Fitting a nanobody to uroporphyrinogen-III synthase

This site on Bradyrhizobium uroporphyrinogen-III synthase poses a mixed chemical problem: leucine, isoleucine and phenylalanine side chains lie among acidic ones, so a binder has to cover greasy surface without stranding charges away from water. All structures and outcomes here come from computational prediction of the interface, not from measurement.

The target sequence: MVALVLARPEINSLSDLNNKNIAITEKQSASSGRVSAALMAAGAAEVQFSEVKTSAIDRLMSGEVAAAVLLASREAADLFPELAGFRTFRVPLTQKARL

The starting nanobody, numbered sequentially along its chain: QVQLQESGGGLVQAGGSLRLTCALSERLSRSYILGWFRQPPGKEREFVASLMLLFDATHYTDSVKGRFTISRDNAENTLYLQMNSLKTEDTAVYYCAAGDYNRPLESADAIYWGQGTQVTVSS

The two are predicted to dock like this:
């Protein structure tokens, strides 16, 4: 499973999300801690999640947030290529397999 | 709920062309991304092309850029894949796919899949 982070074009790396607002849907907000931990490891030590009822992408398009997060399977994430005018980051959220 | 049906596959010689068609059971909202995947013999299913309805934006895996074109016909709820300059490595079962980014995409049933159509490229 991956987190797709769709960000405004001025965001050049995940660390640029430090102190930025990031939209996530209420349906996926239980994973915000895992996303926050991955962003912290990439250098964005503090992010603010804005939980939205409908579309995180709509909040990004309106300019309310610097990025939107969509949790996706690998194949679903493959449907989401680079979007013109945005930056796309793929953050692995691997739940380790139990051996 | 959304049903997808591929057609247009077959046997073609290298350098030839095919056009795949995917019939959608209903008109889809702008939050959908439509796409084509393929599964080569003995390999995992891999991404080929997508069409994001909101931006009317297309994307292709590197190996098909300049040879394949994804398009749609809204009036007929139909997705196409025009495949030109076919190579033997394009041999695969081709699947059309639809995903809605306003729904949770992490679940196994987040993507609607067709049954697949065989494309065989002979040398």
């Amino acid at each position: 499973m991956v987190a797709l982070v769709l960000a405004r074009p001025e965001i050049n790396s995940l660390s640029d999300l430090n102190n930025k607002n990031i939209a996530i849907t209420e349906k996926q907000s239980a994973s915000s801690g895992r996303v926050s931990a991955a962003l912290m490891a990439a250098g964005a030590a503090e992010v603010q999640f804005s939980e939205v009822k409908t579309s995180a992408i709509d909040r990004l398009m309106s300019g309310e947030v610097a990025a939107a997060v969509l949790l996706a399977s690998r194949e679903a994430a493959d449907l989401f290529p680079e979007l013109a005018g945005f930056r796309t980051f793929r953050v692995p959220l691997t739940q380790k397999a139990r051996l | 709920q959304v049903q997808l049906q591929e057609s247009g596959g077959g046997l073609v010689q290298a350098g030839g062309s095919l056009r795949l068609t995917c019939a959608l059971s209903e008109r889809l909202s702008r939050s959908y991304i439509l796409g084509w995947f393929r599964q080569p013999p003995g390999k995992e299913r891999e991404f080929v092309a997508s069409l994001m309805l909101l931006f009317d934006a297309t994307h292709y895996t590197d190996s098909v850029k300049g040879r394949f074109t994804i398009s749609r016909d809204n009036a007929e709820n139909t997705l196409y894949l025009q495949m030109n300059s076919l190579k033997t490595e394009d041999t695969a079962v081709y699947y059309c796919a639809a995903g809605d980014y306003n729904r949770p995409l992490e679940s196994a049933d987040a993507i609607y899949w067709g049954q697949g159509t065989q494309v065989t490229v002979s040398s």

In the first trial, it would seem that arginine in place of Leu54 and aspartate in place of Ala110 leave predicted affinity higher. Neither original residue holds a steady contact. Arg54, in CDR2, now forms a salt bridge with target Asp58, the likelier source of the gain, since Asp110 in CDR3 finds no steady partner. Although binder Arg45 loses its bridge to target Glu75, this variant becomes the current lead.

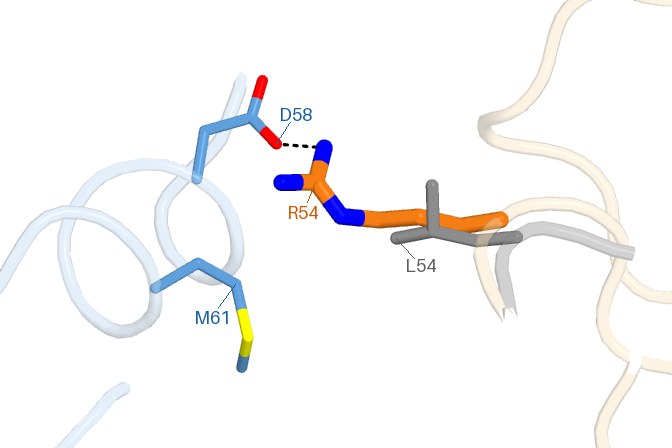
Arginine in place of Leu54 near target Asp58 and Met61, with the old side chain gray, the new one orange and target residues blue. Throughout, dashed lines are the polar contacts of just the one model drawn; some don't hold up in repeat predictions, and the text doesn't count them.

Consider leucine in place of both Tyr101 and Asn102 in CDR3, which is predicted to worsen binding. Position 101 keeps target Phe80 but lets go of Ile57, and Leu102 rests on target Ser55 without asparagine's hydrogen bond. Either loss could matter.

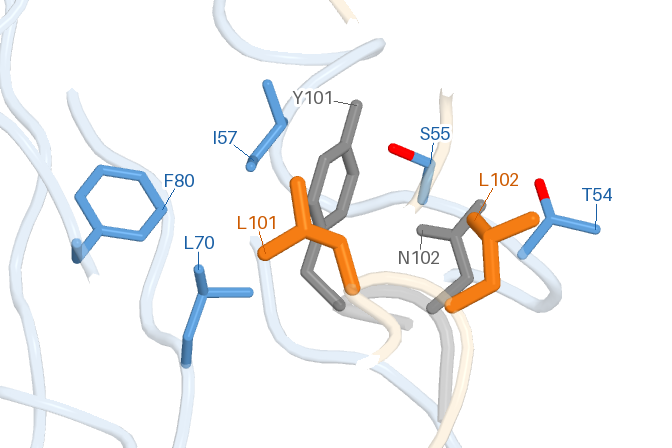
Leucine in place of Tyr101 and Asn102, near target Ser55, Ile57 and Phe80.

With methionine in place of Thr58 and glutamine in place of Glu106, binding is expected to stay about level with the current lead. Position 58 only grazes target Pro81 either way. Gln106 still lies against target Met1 and Leu71 but drops the hydrogen bond to Gln28, a loss perhaps offset by the return of binder Arg45's salt bridge. Neither substitution is kept.

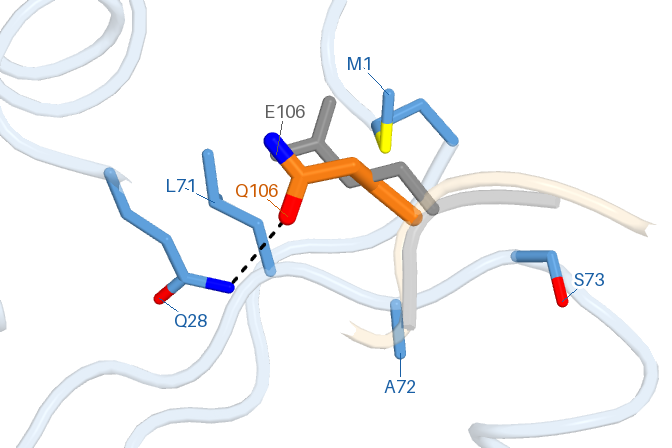
Glutamine in place of Glu106, near target Met1, Gln28 and Leu71.

The variant with valine in place of Gly99 and glutamate in place of Ala108, set against the current lead, is a stronger predicted binder and replaces it. Valine gives CDR3 a side chain to press against target Leu79, which glycine hardly reached. Glu108 sits uncomfortably near the like charge of target Glu75, so the gain plausibly comes from the packing, helped by binder Arg45 bridging to Glu75 again.

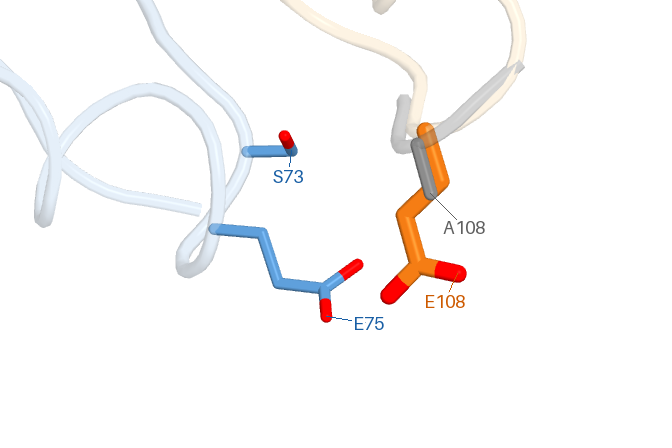
Glutamate in place of Ala108, near target Ser73 and Glu75.

It would seem that valine in place of both Ser50 and His59 leaves computed affinity far lower. Both CDR2 valines touch target Pro81, but the serine's hydrogen bond to the backbone of target Leu79 is gone, and framework residues Phe37 and Phe47 lose packing against that helix. The small hydroxyl may help seat this whole face.

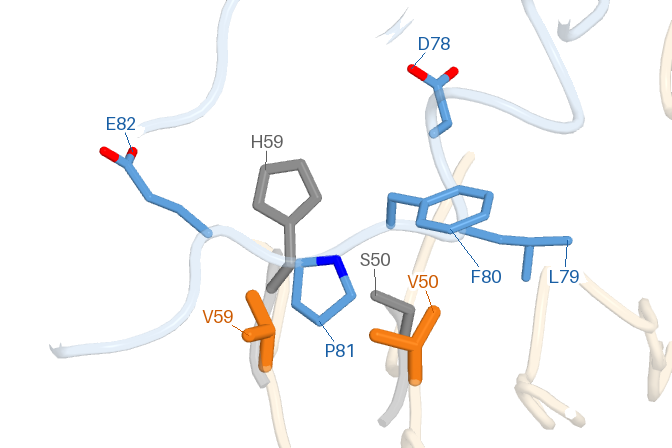
Valine in place of Ser50 and His59, near target Asp78, Leu79 and Pro81.

Consider asparagine in place of Phe55 with valine in place of Tyr101, which greatly worsens modelled binding. Phe55 lay against target Met61 and Leu83, whereas the small, polar asparagine only brushes Leu83. Val101 retains target Ile57 and Phe80, so suspicion falls mainly on the missing phenyl ring.

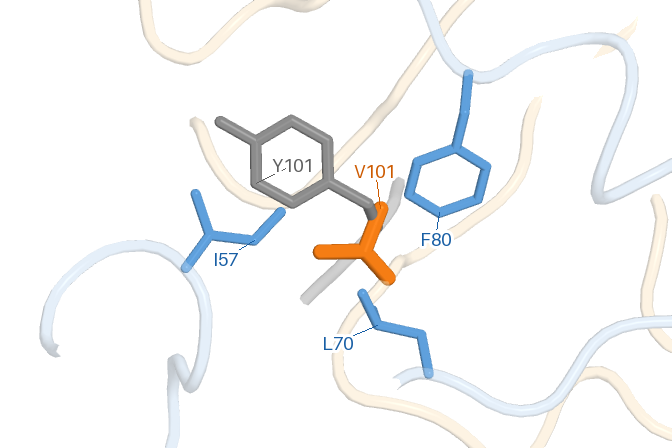
Valine in place of Tyr101, near target Ile57, Leu70 and Phe80.

With glycine in place of Leu34, leucine in place of Phe55 and valine in place of Thr58, binding is expected to decrease. Leu55 keeps target Met61 and Leu83, and the other two positions remain marginal. Beyond binder Pro104 leaving target Lys27, the contacts explain little; glycine may loosen the nanobody's own core.

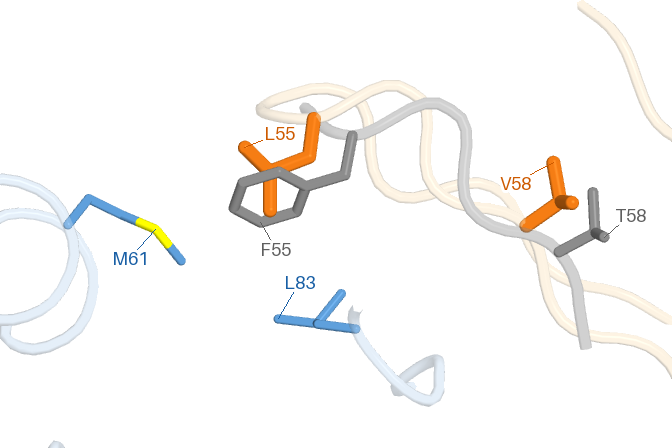
Leucine in place of Phe55 and valine in place of Thr58, with target Met61 and Leu83.

The variant with tyrosine in place of Arg54, aspartate in place of Asn102 and glycine in place of Arg103 is a stronger predicted binder, and becomes the current lead. Tyr54 hydrogen-bonds to target Asp58 while its ring covers Ile57 and Met61, suiting both characters of that helix. Binder Arg30 takes over the salt bridge, and binder Phe55 gains target Leu6 and Ile57. Asp102 gives up the hydrogen bond to target Ser55, while the Gly103 backbone gains one to target Gln28. The credit cannot be divided among the three.

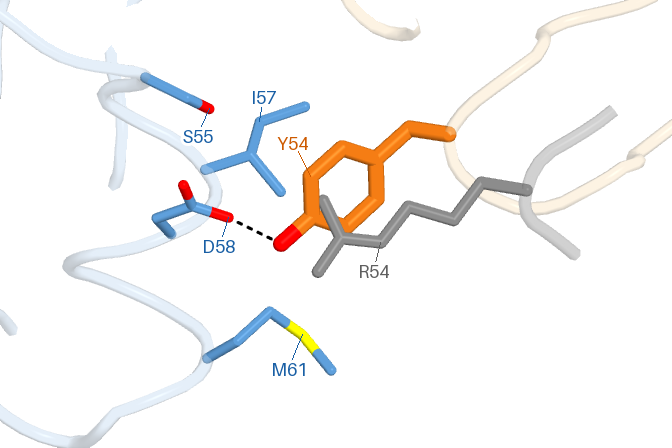
Tyrosine in place of Arg54, near target Ile57, Asp58 and Met61.

It would seem that phenylalanine in place of Met52 and arginine in place of Tyr54 leave predicted affinity far lower. Phe52 reaches beyond target Pro81 to Phe80 and Leu83, but Arg54 trades the ring's packing for a bridge to target Asp58, which binder Arg30 loses. Binder Phe55 also slips off target Leu6 and Phe86. Lost coverage at 54 or crowding from 52 could be responsible.

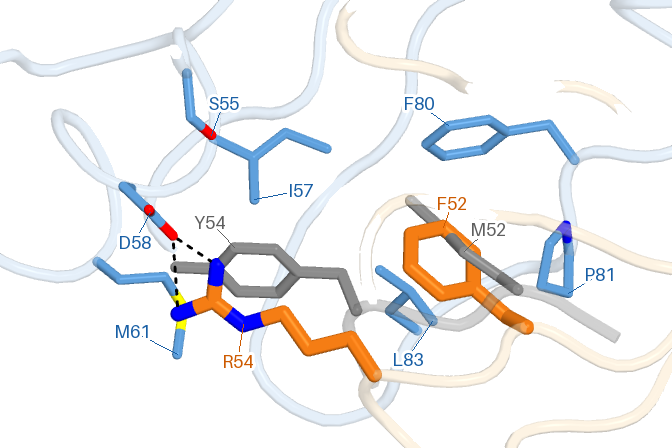
Phenylalanine in place of Met52 and arginine in place of Tyr54, near target Asp58, Phe80 and Leu83.

Consider isoleucine in place of Val99 with glutamine in place of Tyr101, which leaves computed binding about the same. Gln101 keeps the backbone hydrogen bond to target Gln28 and contact with Phe80, but loses Ile57 and Leu70. The longer Ile99 adds target Phe80 and may compensate. The current lead stands.

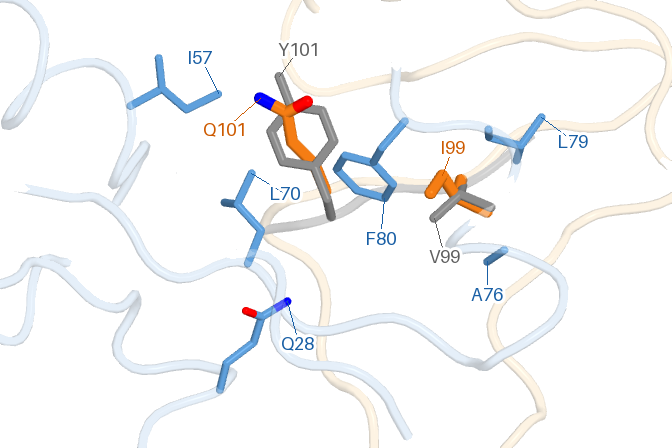
Isoleucine in place of Val99 and glutamine in place of Tyr101, near target Gln28, Leu79 and Phe80.

With isoleucine in place of Tyr101 and alanine in place of Glu108, binding is expected to decrease. Ile101 keeps target Gln28 and Ile57 but abandons Leu70 and Phe80. Alanine also cannot make the hydrogen bond that Glu108 now forms with the backbone of target Met1, so both may contribute.

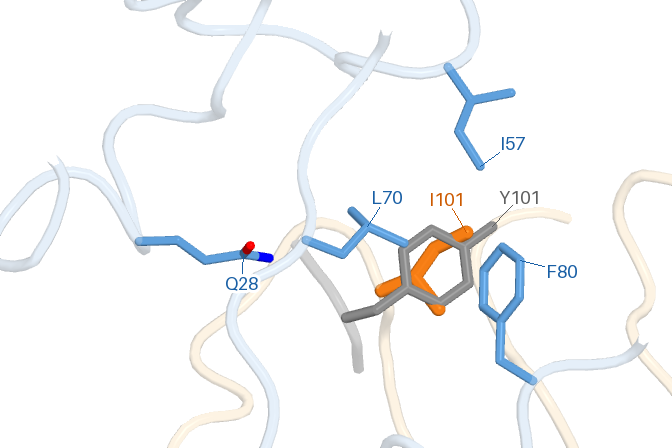
Isoleucine in place of Tyr101, near target Ile57, Leu70 and Phe80.

The variant with tyrosine in place of Arg30 and aspartate in place of Tyr101 is a far weaker predicted binder. CDR1 loses its salt bridge to target Asp58, and Asp101 retains only target Leu70, without the backbone bond to Gln28. A carboxylate on so greasy a patch probably pays heavily for shedding water.

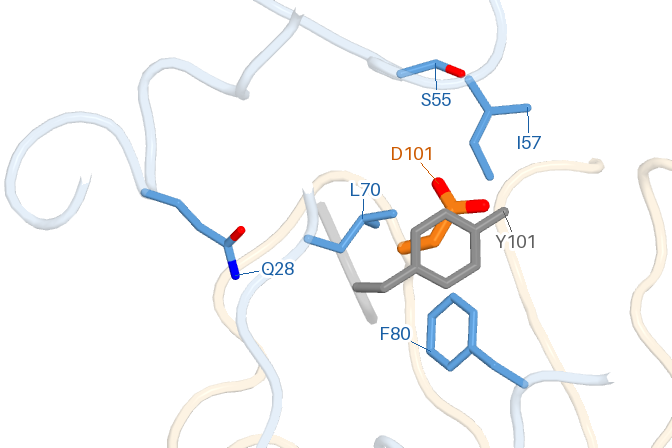
Aspartate in place of Tyr101, near target Gln28, Leu70 and Phe80.

It would seem that arginine in place of Ser50, tyrosine in place of Asp102 and tryptophan in place of Leu105 leave predicted affinity far lower. This variant cannot be placed reliably on the target, so its contacts are unknown. All three add bulk, perhaps too much where Ser50 met target Leu79 and Leu105 met target Met1, Leu71 and Ala72.

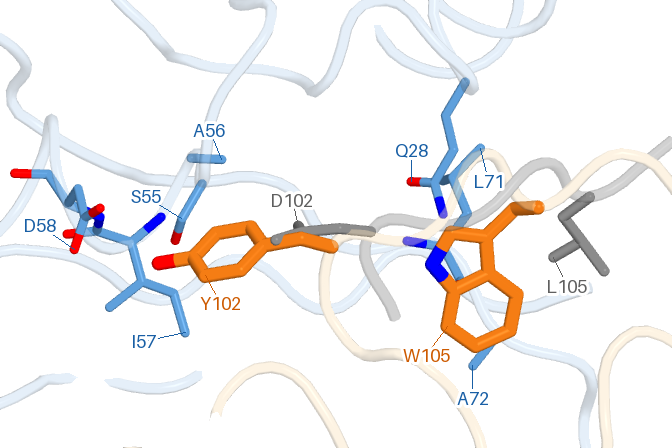
Tryptophan in place of Leu105 and tyrosine in place of Asp102, laid onto the earlier design's pose near target Ser55, Leu71 and Ala72.

Consider phenylalanine in place of Pro104 with tyrosine in place of Leu105, which worsens modelled binding. Tyr105 leaves target Met1, Leu71 and Ala72 for Lys27, formerly proline's partner, and a backbone bond to target Gln28 passes from binder Gly103 to Phe104. The loop appears to shift, sacrificing leucine's hydrophobic seat.

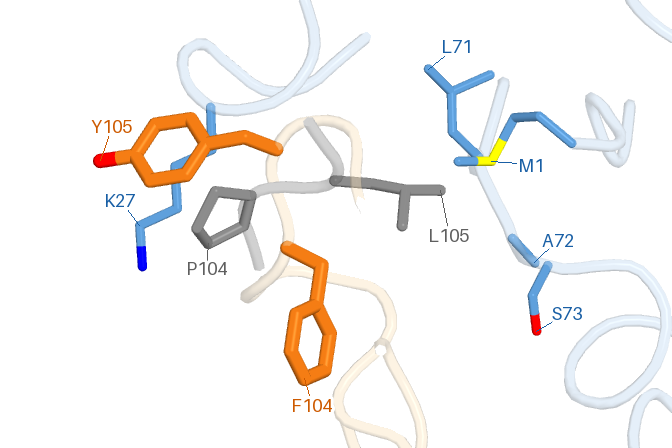
Phenylalanine in place of Pro104 and tyrosine in place of Leu105, near target Met1, Lys27 and Leu71.

With leucine in place of Tyr54, asparagine in place of Glu108 and histidine in place of Ile111, binding is expected to fall sharply. Leu54 merely skims target Ile57, Asp58 and Met61, suggesting that greasiness cannot replace tyrosine's reach and hydroxyl. Asn108 loses target Met1. His111 exchanges packing on target Glu75 for a hydrogen bond to Ser73, while binder Asp110 loses its bond to that serine's backbone.

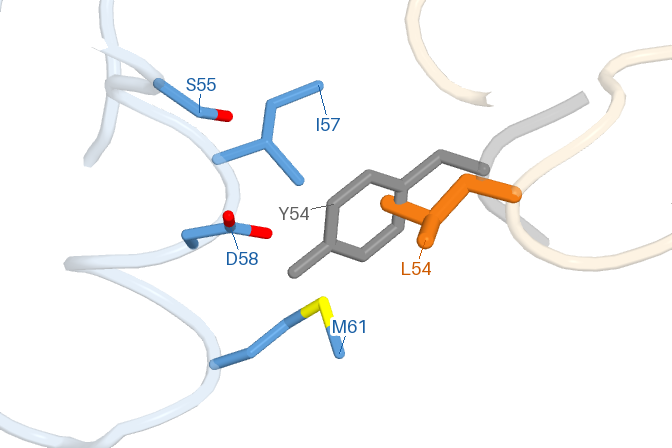
Leucine in place of Tyr54, near target Ile57, Asp58 and Met61.

The variant with asparagine in place of Met52, glutamine in place of Pro104 and tyrosine in place of Asp110 is a far weaker predicted binder. The first two surrender packing on target Pro81 and Lys27, respectively. Tyr110 reaches target Met1 and Ala72 but forfeits aspartate's hydrogen bonds to Ser73. CDR3's backbone bonds to target Gln28 vanish too, suggesting an unseated loop.

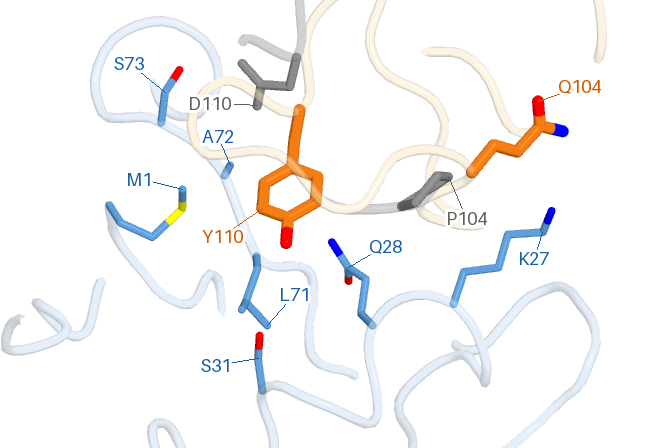
Tyrosine in place of Asp110 and glutamine in place of Pro104, near target Met1, Lys27 and Ser73.

The best design comes from the eighth trial and is predicted, with a confidently modelled interface, to bind far better than the start. It carries Tyr54, Val99, Asp102, Gly103, Glu108 and Asp110.

Its sequence: QVQLQESGGGLVQAGGSLRLTCALSERLSRSYILGWFRQPPGKEREFVASLMLYFDATHYTDSVKGRFTISRDNAENTLYLQMNSLKTEDTAVYYCAAVDYDGPLESEDDIYWGQGTQVTVSS

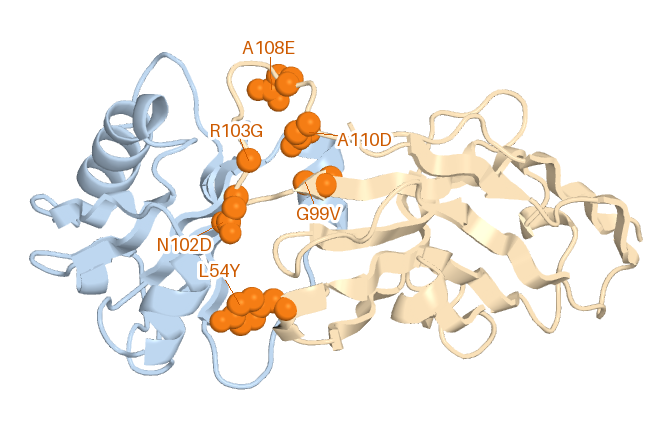
The whole final complex, with the target pale blue, the binder pale orange and side chains that differ from the start as orange spheres.

The predictions favor aromatic rings at binder positions 54 and 55 over target Ile57 and Met61, with the Tyr54 hydroxyl and Arg30 answering target Asp58. Around target Leu79 they favor a small hydrogen-bonding residue at 50 and a branched aliphatic one at 99, supported by the framework phenylalanines. In CDR3, the favored arrangement has Pro104 and Leu105 for packing, backbone bonds to target Gln28, and acidic residues at 108 and 110 hydrogen-bonding to target Met1 and Ser73. Tyrosine suits 101, though glutamine is tolerated alongside Ile99. Because substitutions came in groups, the cautions are inferences: avoid a charge at 101, small polar residues at 52 and 55, and extra bulk at 50, 104 or 105.